Designing an antibody Fv against a Pseudanabaena AIG2-like protein

The target was a gamma-glutamylcyclotransferase AIG2-like domain-containing protein from Pseudanabaena sp. FACHB-2040, possibly just one domain of it. The site comprised several strands, a long loop and neighbouring helical residues.

Target sequence: MFQSTDSGAQPPTVFAELSPHREKAHIVVYGSLIACDRIIKNLYILHFAEPNDWTDPLPTGRPNEWMRMLTKHLLIE

Starting Fv: VH: QVQLVESGGGVVQPGRSLRLSCAASGFELDDNFMHWVRQAPGKGLEWVAVILDILRIIYYTDSVKGRFTISRDNSKNTLYLQMNTLRAEDTAVYYCARNPEKGGGRYYQGMAVWGKGTTVTVSS VL: DIQMTQSPSSLSASVGDRVTITCRASQSIYNFLNWYQQKPGKAPKLLIYAKDKLQSGVPSRFSGSGSGTDFTLTISSLQPEDFATYYCQQYAGTDRTFGGGTKVEIK

Modelled complex:
């Protein structure tokens, strides 16, 4: 076990990714209520995401068009 | 511990401006639906505005369009309501509120988190 | 904007009563309706979301029903802590309109 000393050598090495970090990605489905529901159910069947991970439908302002969003948290190594 | 704290209320004359702040802790603002809701003295709740920044969603109730601006500063985790050209009818307690990304069933919920409110009085 | 008409505007009831509050939308809002409780001097509290889903920590005596344009909040057996004002709120449009409120008072 080494008792640590910090001598102030501050510039990091040139490695671009020295440690893992977290990022978010957002996935949006646009369509009718039925179309959005079908895609979400299919993604559940494919083990991608739970249906309840998606937002409730939000109208886009266009006729019969809705959006639902999923936020995925990713560990980037 | 999710928390919302409003500030910036006060007494102003008609035609003046105020900016309300809502300091958030325990979650990230940018991927949450954030709302302003107001309640005039002795009256019911009136929804004012909503923002979901990552999708560039901003909607306002008709009576404030062109006068109020909802915004946020993610570095300060703070929601704002800029209120210009204030009218007597804007007198109310203003709440900020959050739709959580997921509820107990991991389902989109209504406004489950509310601040305590800040009072705006517009009087001549 | 979608208008929400809530009735009655007030009612008087006794502890133990079954209480029913209704809300009508000016156009179909599907199941996109919330119910809130508010006590004097306090922020609103979410009770019911998506028409009939009970928020965590809300007693089971509260229930929601309806669809389309007509919705109902029911309190199966009124308790002393339930004397408050109740609001419905739609989220089917780009607006998020509340009903006018129903004040539940002690008889």
């Amino acid at each position: 076990m080494f008792q640590s000393t910090d001598s102030g050598a501050q510039p990091p090495t040139v490695f671009a990714e020295l440690s893992p970090h977290r990022e978010k990605a957002h996935i949006v489905v646009y369509g009718s209520l039925i179309a959005c529901d079908r895609i979400i159910k299919n993604l559940y069947i494919l083990h991608f995401a739970e249906p309840n991970d998606w937002t409730d439908p939000l109208p886009t302002g266009r006729p019969n068009e809705w959006m639902r969003m999923l936020t995925k948290h990713l560990l980037i190594e | 511990q999710v928390q919302l704290v409003e500030s910036g209320g006060g007494v102003v004359q008609p035609g003046r401006s105020l900016r309300l702040s809502c300091a958030a802790s325990g979650f990230e603002l940018d991927d949450n639906f954030m709302h302003w809701v107001r309640q005039a003295p002795g009256k019911g709740l009136e929804w004012v505005a909503v923002i979901l920044d990552i999708l560039r969603i901003i909607y306002y109730t008709d009576s404030v369009k062109g006068r109020f601006t909802i915004s946020r500063d993610n570095s300060k985790n703070t929601l704002y309501l800029q209120m210009n050209t204030l009218r007597a009818e804007d007198t109310a307690v203003y709440y900020c509120a959050r739709n959580p990304e997921k509820g107990g069933g991991r389902y989109y919920q209504g406004m489950a988190v509310w601040g305590k409110g800040t009072t705006v009085t517009v009087s001549s | 904007d979608i208008q929400m008409t809530q009735s009655p505007s007030s009612l008087s009831a006794s502890v133990g009563d079954r209480v029913t509050i209704t809300c009508r939308a000016s156009q179909s809002i599907y199941n996109f309706l919330n119910w809130y409780q508010q006590k004097p001097g306090k922020a609103p509290k979410l009770l019911i979301y998506a028409k009939d889903k009970l928020q965590s920590g809300v007693p089971s005596r509260f229930s929601g029903s309806g669809s389309g344009t007509d919705f109902t909040l029911t309190i199966s057996s009124l308790q002393p802590e339930d004397f408050a004002t109740y609001y419905c709120q739609q989220y089917a449009g780009t607006d998020r309109t509340f009903g006018g409120g129903t004040k539940v008072e002690i008889k």

All structures and binding outcomes here were computed, and none came from an assay. H: and L: mark the binder's heavy and light chains, while residues without a prefix belong to the target. Numbering runs sequentially along each chain and follows no antibody scheme. The starting Fv, initially the best design so far, could not be placed reliably on the target.

1. A design with H:p.Ile57Thr, H:p.Lys102Arg and H:p.Tyr107Asp was set against the starting Fv, and its predicted binding was indistinguishable. It made a CDR-H2 position more polar, kept one positive charge in CDR-H3 and replaced a ring there with an acid. Neither version had a trustworthy pose, so no contacts could be compared. The starting Fv was kept.

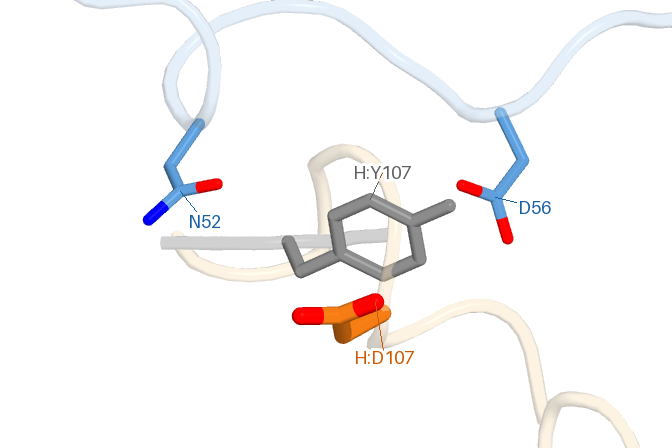
The change H:p.Tyr107Asp is shown with target Asn52 and Asp56, with the old side chain gray, the new one orange and target residues blue. Dashes in these pictures mark polar contacts in a single prediction; the text counts only contacts that most of the models share.

2. Here H:p.Gly105Val and H:p.Arg106Ser were examined, and predicted binding was essentially unaffected. Valine restricts a backbone that glycine leaves flexible, and serine removes a long, charged side chain. The placement of these CDR-H3 residues remained uncertain, and the pair was not retained.

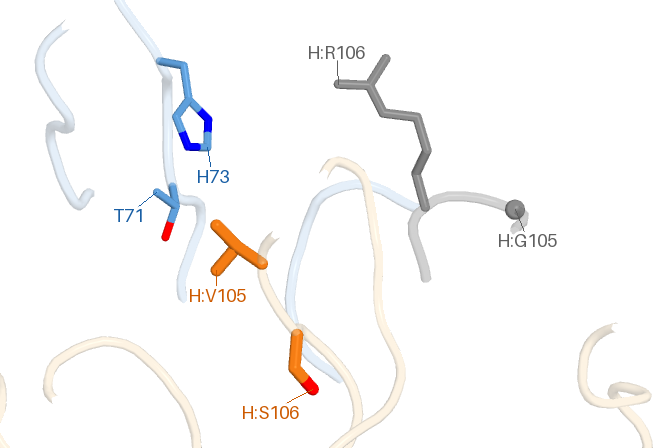
H:p.Arg106Ser and H:p.Gly105Val are shown with target Thr71 and His73, the old binder laid onto the new pose.

3. Consider H:p.Lys102Gln, L:p.Tyr91His, L:p.Ala92Trp and L:p.Arg96Tyr, which together worsened predicted binding. They removed positive charge from both CDR3 loops and added aromatic bulk to CDR-L3. Without a dependable pose, the loss could not be traced to any contact, and all four were dropped.

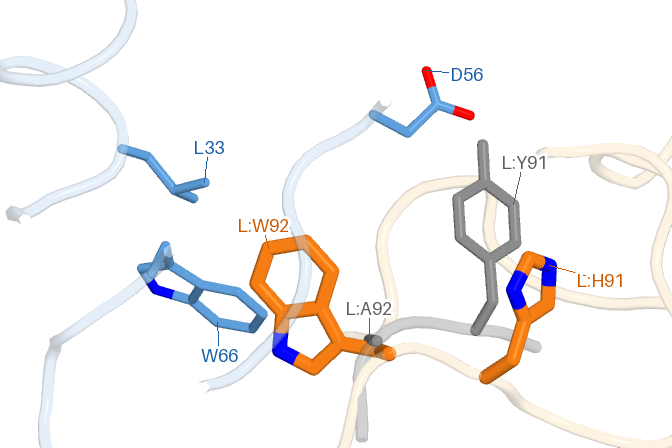
L:p.Ala92Trp and L:p.Tyr91His are shown with target Leu33, Asp56 and Trp66.

4. The combination of H:p.Phe33His and H:p.Tyr108Lys was compared with the starting Fv, and its modelled binding was inferior. Aromatic residues in CDR-H1 and CDR-H3 became more polar or charged, which can be costly if they must be buried. No reliable pose was available to check that idea, and the design was set aside.

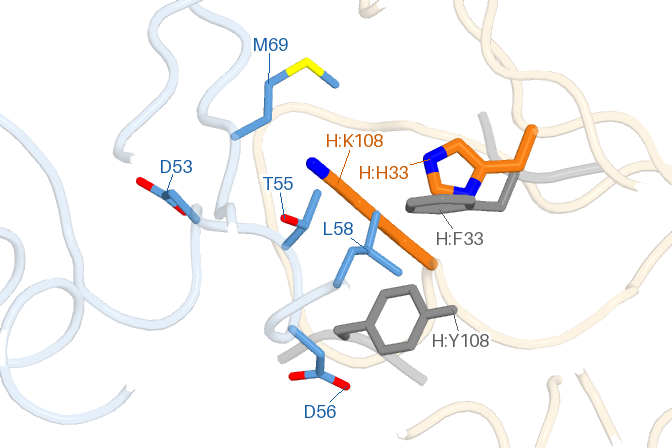
H:p.Phe33His and H:p.Tyr108Lys are shown with target Asp53, Thr55, Asp56, Leu58 and Met69.

5. Here H:p.Tyr59Met, H:p.Lys102Arg and H:p.Tyr107Leu were tested, and predicted binding was diminished. Both tyrosines, one in CDR-H2 and one in CDR-H3, lost their ring and hydroxyl. The arginine had also appeared in the neutral design 1, which hinted that the fault lay elsewhere, but the pose was still unresolved. None of these changes was kept.

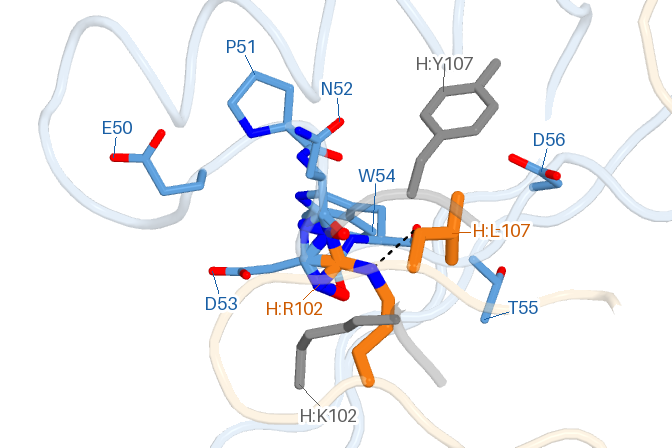
H:p.Tyr107Leu and H:p.Lys102Arg are shown with the target stretch from Glu50 to Asp56.

6. Consider H:p.Leu52Tyr with H:p.Tyr108Phe, which left computed binding about where it was. One put a ring into CDR-H2, and the other took a hydroxyl off CDR-H3. The Fv still found no convincing position on the target, so the starting sequence stayed.

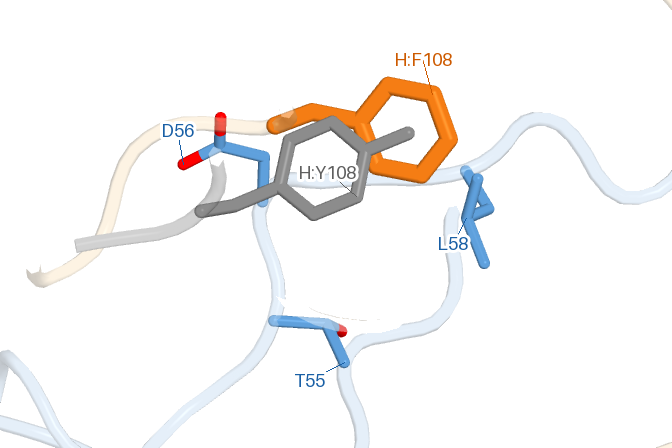
H:p.Tyr108Phe is shown with target Thr55, Asp56 and Leu58.

7. A design carrying H:p.Asp31Ser, H:p.Gly105Leu, H:p.Tyr108Gln and L:p.Ala92Tyr was set against the starting Fv, and its predicted binding was weaker. It removed an acid from CDR-H1, swapped a CDR-H3 ring for an amide and enlarged two small CDR3 residues. There was no credible interface to explain the result, and it was discarded.

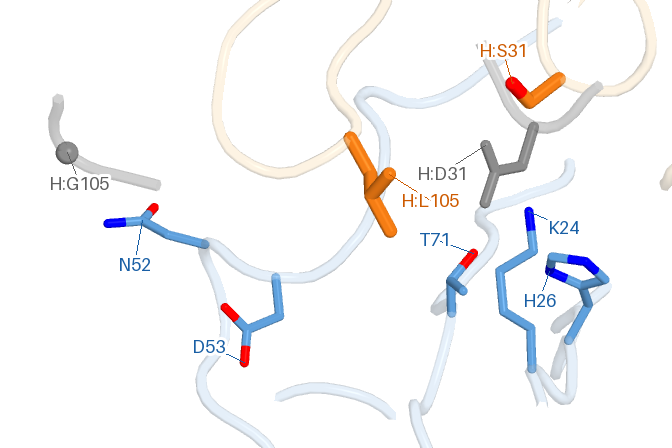
H:p.Asp31Ser and H:p.Gly105Leu are shown with target Lys24, His26, Asn52, Asp53 and Thr71.

8. Here H:p.Ala112Gly and L:p.Arg96His were examined, and predicted binding was enhanced. The Fv now had a credible pose, yet neither new residue touched the target consistently. The benefit was therefore probably indirect. Glycine may have given the base of CDR-H3 more freedom, or the shorter, mostly neutral histidine may have let the two CDR3 loops settle differently. The effects could not be separated, and both changes went into the new best design so far.

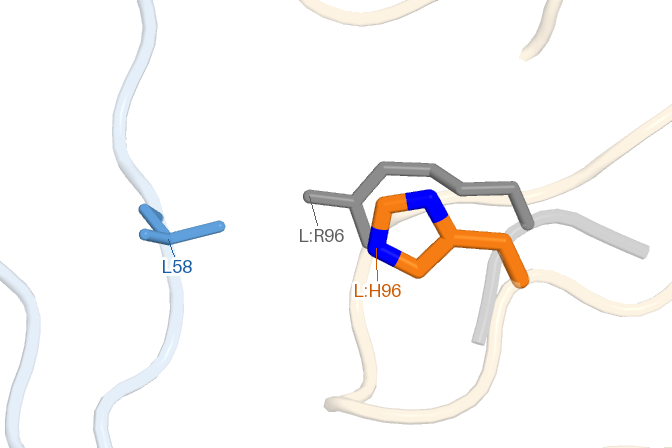
L:p.Arg96His is shown with target Leu58.

9. Consider H:p.Phe33Glu and H:p.Ile54Phe, which lowered predicted binding relative to design 8. H:Phe33 had rested against Thr55 and Leu58 in the target's loop, and H:Ile54, in CDR-H2, against the strand residues His26 and Met69. After the changes, the pose became unreliable again. A charge beside Leu58 or a ring crowding the strands could each have been responsible. Design 8 was kept.

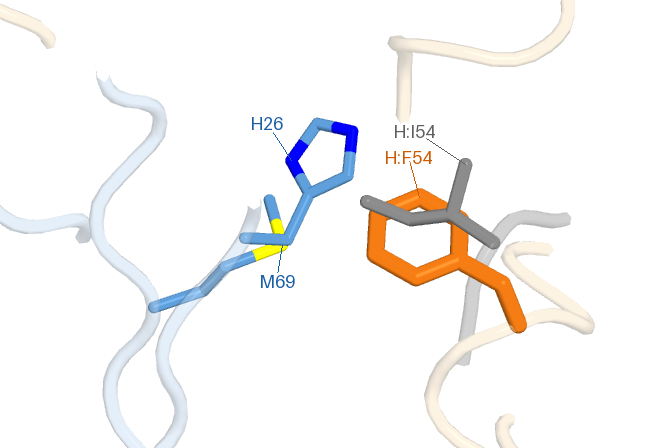
H:p.Ile54Phe is shown with target His26 and Met69, the variant laid onto the earlier design's pose.

10. The pair H:p.Asp31Ala and L:p.Phe32Tyr was compared with design 8, and its modelled binding was inferior. H:Asp31 had formed a salt bridge with Lys24, while L:Phe32, in CDR-L1, had lain against Leu33, Pro57 and Trp66. This variant also lacked a dependable pose. Alanine cannot pair with lysine, and tyrosine may have brought a hydroxyl into a greasy patch, although neither was tested alone. Both were dropped.

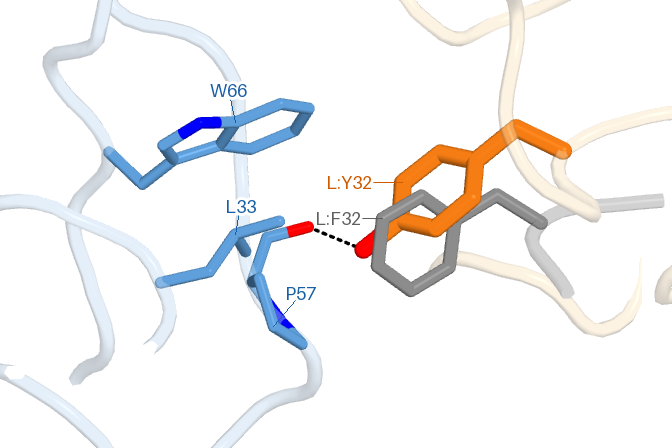
L:p.Phe32Tyr is shown with target Leu33, Pro57 and Trp66.

11. Here H:p.Ile54Val and H:p.Lys102Arg were tried on design 8, and predicted binding improved. Valine kept the packing against His26 and Met69 with one carbon fewer than isoleucine. Neither lysine nor arginine at H:102 made a lasting target contact. A smaller side chain may have fitted the strand surface more easily, but the contacts did not really explain the gain. This became the best design so far.

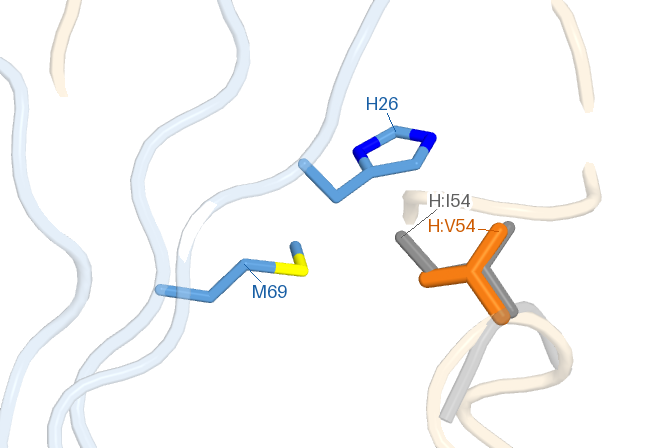
H:p.Ile54Val is shown with target His26 and Met69.

12. Consider H:p.Phe33Leu, H:p.Arg106Gly, H:p.Tyr108Ser and L:p.Gly93Ser, which raised predicted binding over design 11. H:Tyr108 had simply leaned on Asp56, whereas serine hydrogen-bonded to it, a natural pairing for a carboxylate. H:Gly106 gave up the arginine's side-chain bond and packing with Asn52 but kept the backbone-to-backbone hydrogen bond. H:Leu33 held on to Leu58 and lost Thr55, and L:93 only grazed Pro59 before and after. Elsewhere, H:Arg102 gained a salt bridge with Asp56, and H:Tyr59 a hydrogen bond to the Thr60 backbone. Smaller side chains may have let CDR-H3 sit closer to the target's loop. All four changes were carried forward.

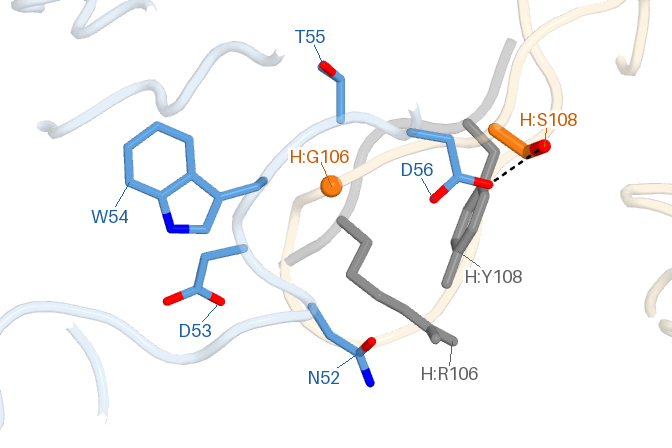
H:p.Arg106Gly and H:p.Tyr108Ser are shown with the target stretch from Asn52 to Asp56.

13. A design with H:p.Glu28Trp, H:p.Asp31His, H:p.Val54Tyr and H:p.Tyr59Ile was set against design 12, and its predicted binding was poorer. H:28 and H:31 lost their salt bridges with Lys24, and H:31 its packing on His26. H:Tyr54 reached Met69 but no longer His26, and H:Ile59 had no hydroxyl to maintain the bonds to the Pro59 and Thr60 backbone.

The pose also shifted, separating H:Asp30 from Lys24, H:Leu55 from Val28 and H:Ile57 from Leu58. H:Glu101 picked up Thr55 and Asp56, and H:Arg102 the Asp53 backbone, but these gains apparently could not make up for the weakened hold of CDR-H1 and CDR-H2. Design 12 stayed.

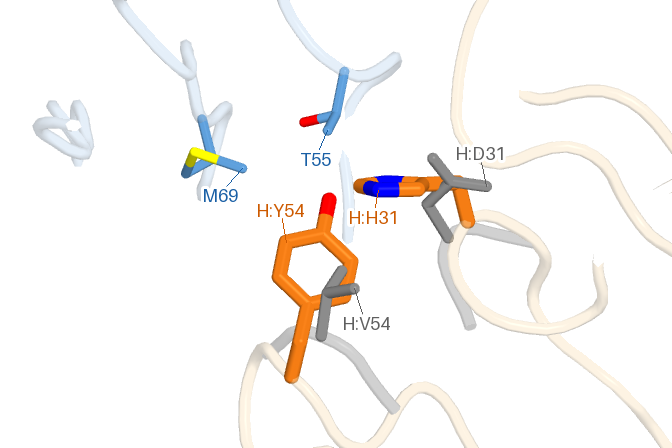
H:p.Val54Tyr and H:p.Asp31His are shown with target Thr55 and Met69, the old binder laid onto the new pose.

14. Here H:p.Gly105Ser, H:p.Tyr107Phe and L:p.Tyr91Leu were examined, and predicted binding was stronger than in design 12. H:Gly105 had only brushed Asn52 and Asp53. Serine bonded to Asp53 through its own backbone, and its hydroxyl engaged both the side chain and backbone of that residue. H:Phe107 kept the Thr55 packing and the backbone bond with Asp56, and added Met69, a suitable partner for a nonpolar ring. L:91 remained at the fringe of Pro59, while H:Leu33 and H:Ile57 lost contact with Leu58. The new CDR-H3 contacts were the likeliest source of the gain, though no change was isolated. This became the best design so far.

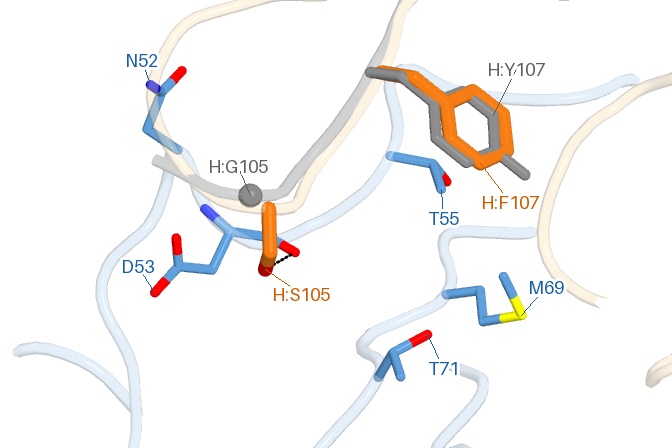
H:p.Tyr107Phe and H:p.Gly105Ser are shown with target Asn52, Asp53, Thr55, Met69 and Thr71.

15. Consider H:p.Glu28Tyr, H:p.Asp30Asn, H:p.Ser105Asp and L:p.Tyr91Leu's successor L:p.Leu91Trp, which made predicted binding far worse than in design 14. Both CDR-H1 changes removed salt bridges with Lys24, leaving H:Tyr28 scarcely touching it and H:Asn30 without a stable contact. H:Asp105 traded the serine's bonds with Asp53 for a negative charge close to that acid. Its new hydrogen bond to His73, the light touch of L:Trp91 on Pro59 and Trp66, and restored packing of H:Leu33 on Leu58 did not rescue the design. Lost attraction and added repulsion probably acted together, and the changes were discarded.

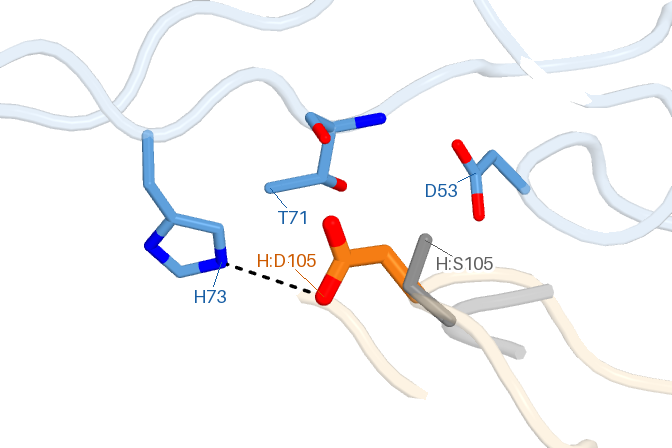
H:p.Ser105Asp is shown with target Asp53, Thr71 and His73.

The best overall was design 14, which accumulated the changes from designs 8, 11, 12 and 14. Its predicted binding was far better than that of the starting Fv, and its interface was modelled with confidence.

Final Fv: VH: QVQLVESGGGVVQPGRSLRLSCAASGFELDDNLMHWVRQAPGKGLEWVAVILDVLRIIYYTDSVKGRFTISRDNSKNTLYLQMNTLRAEDTAVYYCARNPERGGSGFSQGMGVWGKGTTVTVSS VL: DIQMTQSPSSLSASVGDRVTITCRASQSIYNFLNWYQQKPGKAPKLLIYAKDKLQSGVPSRFSGSGSGTDFTLTISSLQPEDFATYYCQQLASTDHTFGGGTKVEIK

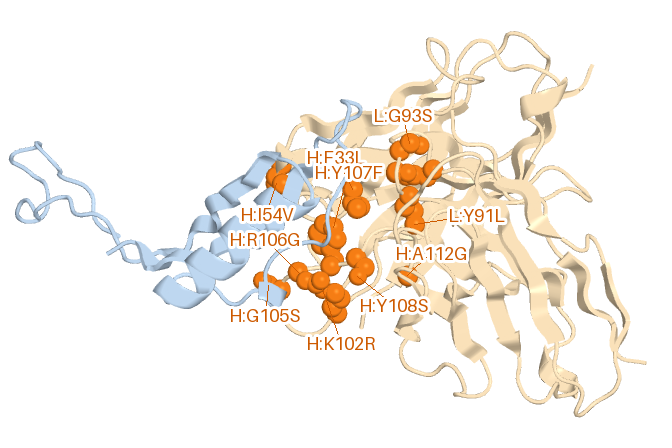
The whole final complex is shown with the target pale blue, the binder pale orange and side chains that differ from the start as orange spheres.

Since every design combined changes, preferences at single positions remain inferences. The predictions favored acids at H:28, H:30 and H:31 around Lys24. Against the strand surface of His26, Val28, Met67 and Met69, they favored aliphatic residues: H:Leu52, H:Val54, H:Leu55 and H:Ile57. H:Tyr59 supplied a hydroxyl to the Thr60 backbone, and the rings of L:Tyr30 and L:Phe32 covered the patch around Leu33 and Trp66.

Along Asn52 to Leu58, the predictions favored a CDR-H3 rich in hydrogen bonds. That meant glycines at H:103 and H:106 for backbone bonding, serines at H:105 and H:108 for Asp53 and Asp56, and H:Gln109 for the Pro57 backbone. H:Phe107 packed on Thr55 and Met69, and H:Arg102 paired with Asp56 despite lying near Arg68. Away from the target contacts, H:Gly112 and L:His96 were favored as a pair.

The modelled results argued against stripping acids from CDR-H1, putting a ring at H:54, making H:33 polar, replacing H:Tyr59 with a nonpolar side chain, or placing a negative charge at H:105 beside Asp53.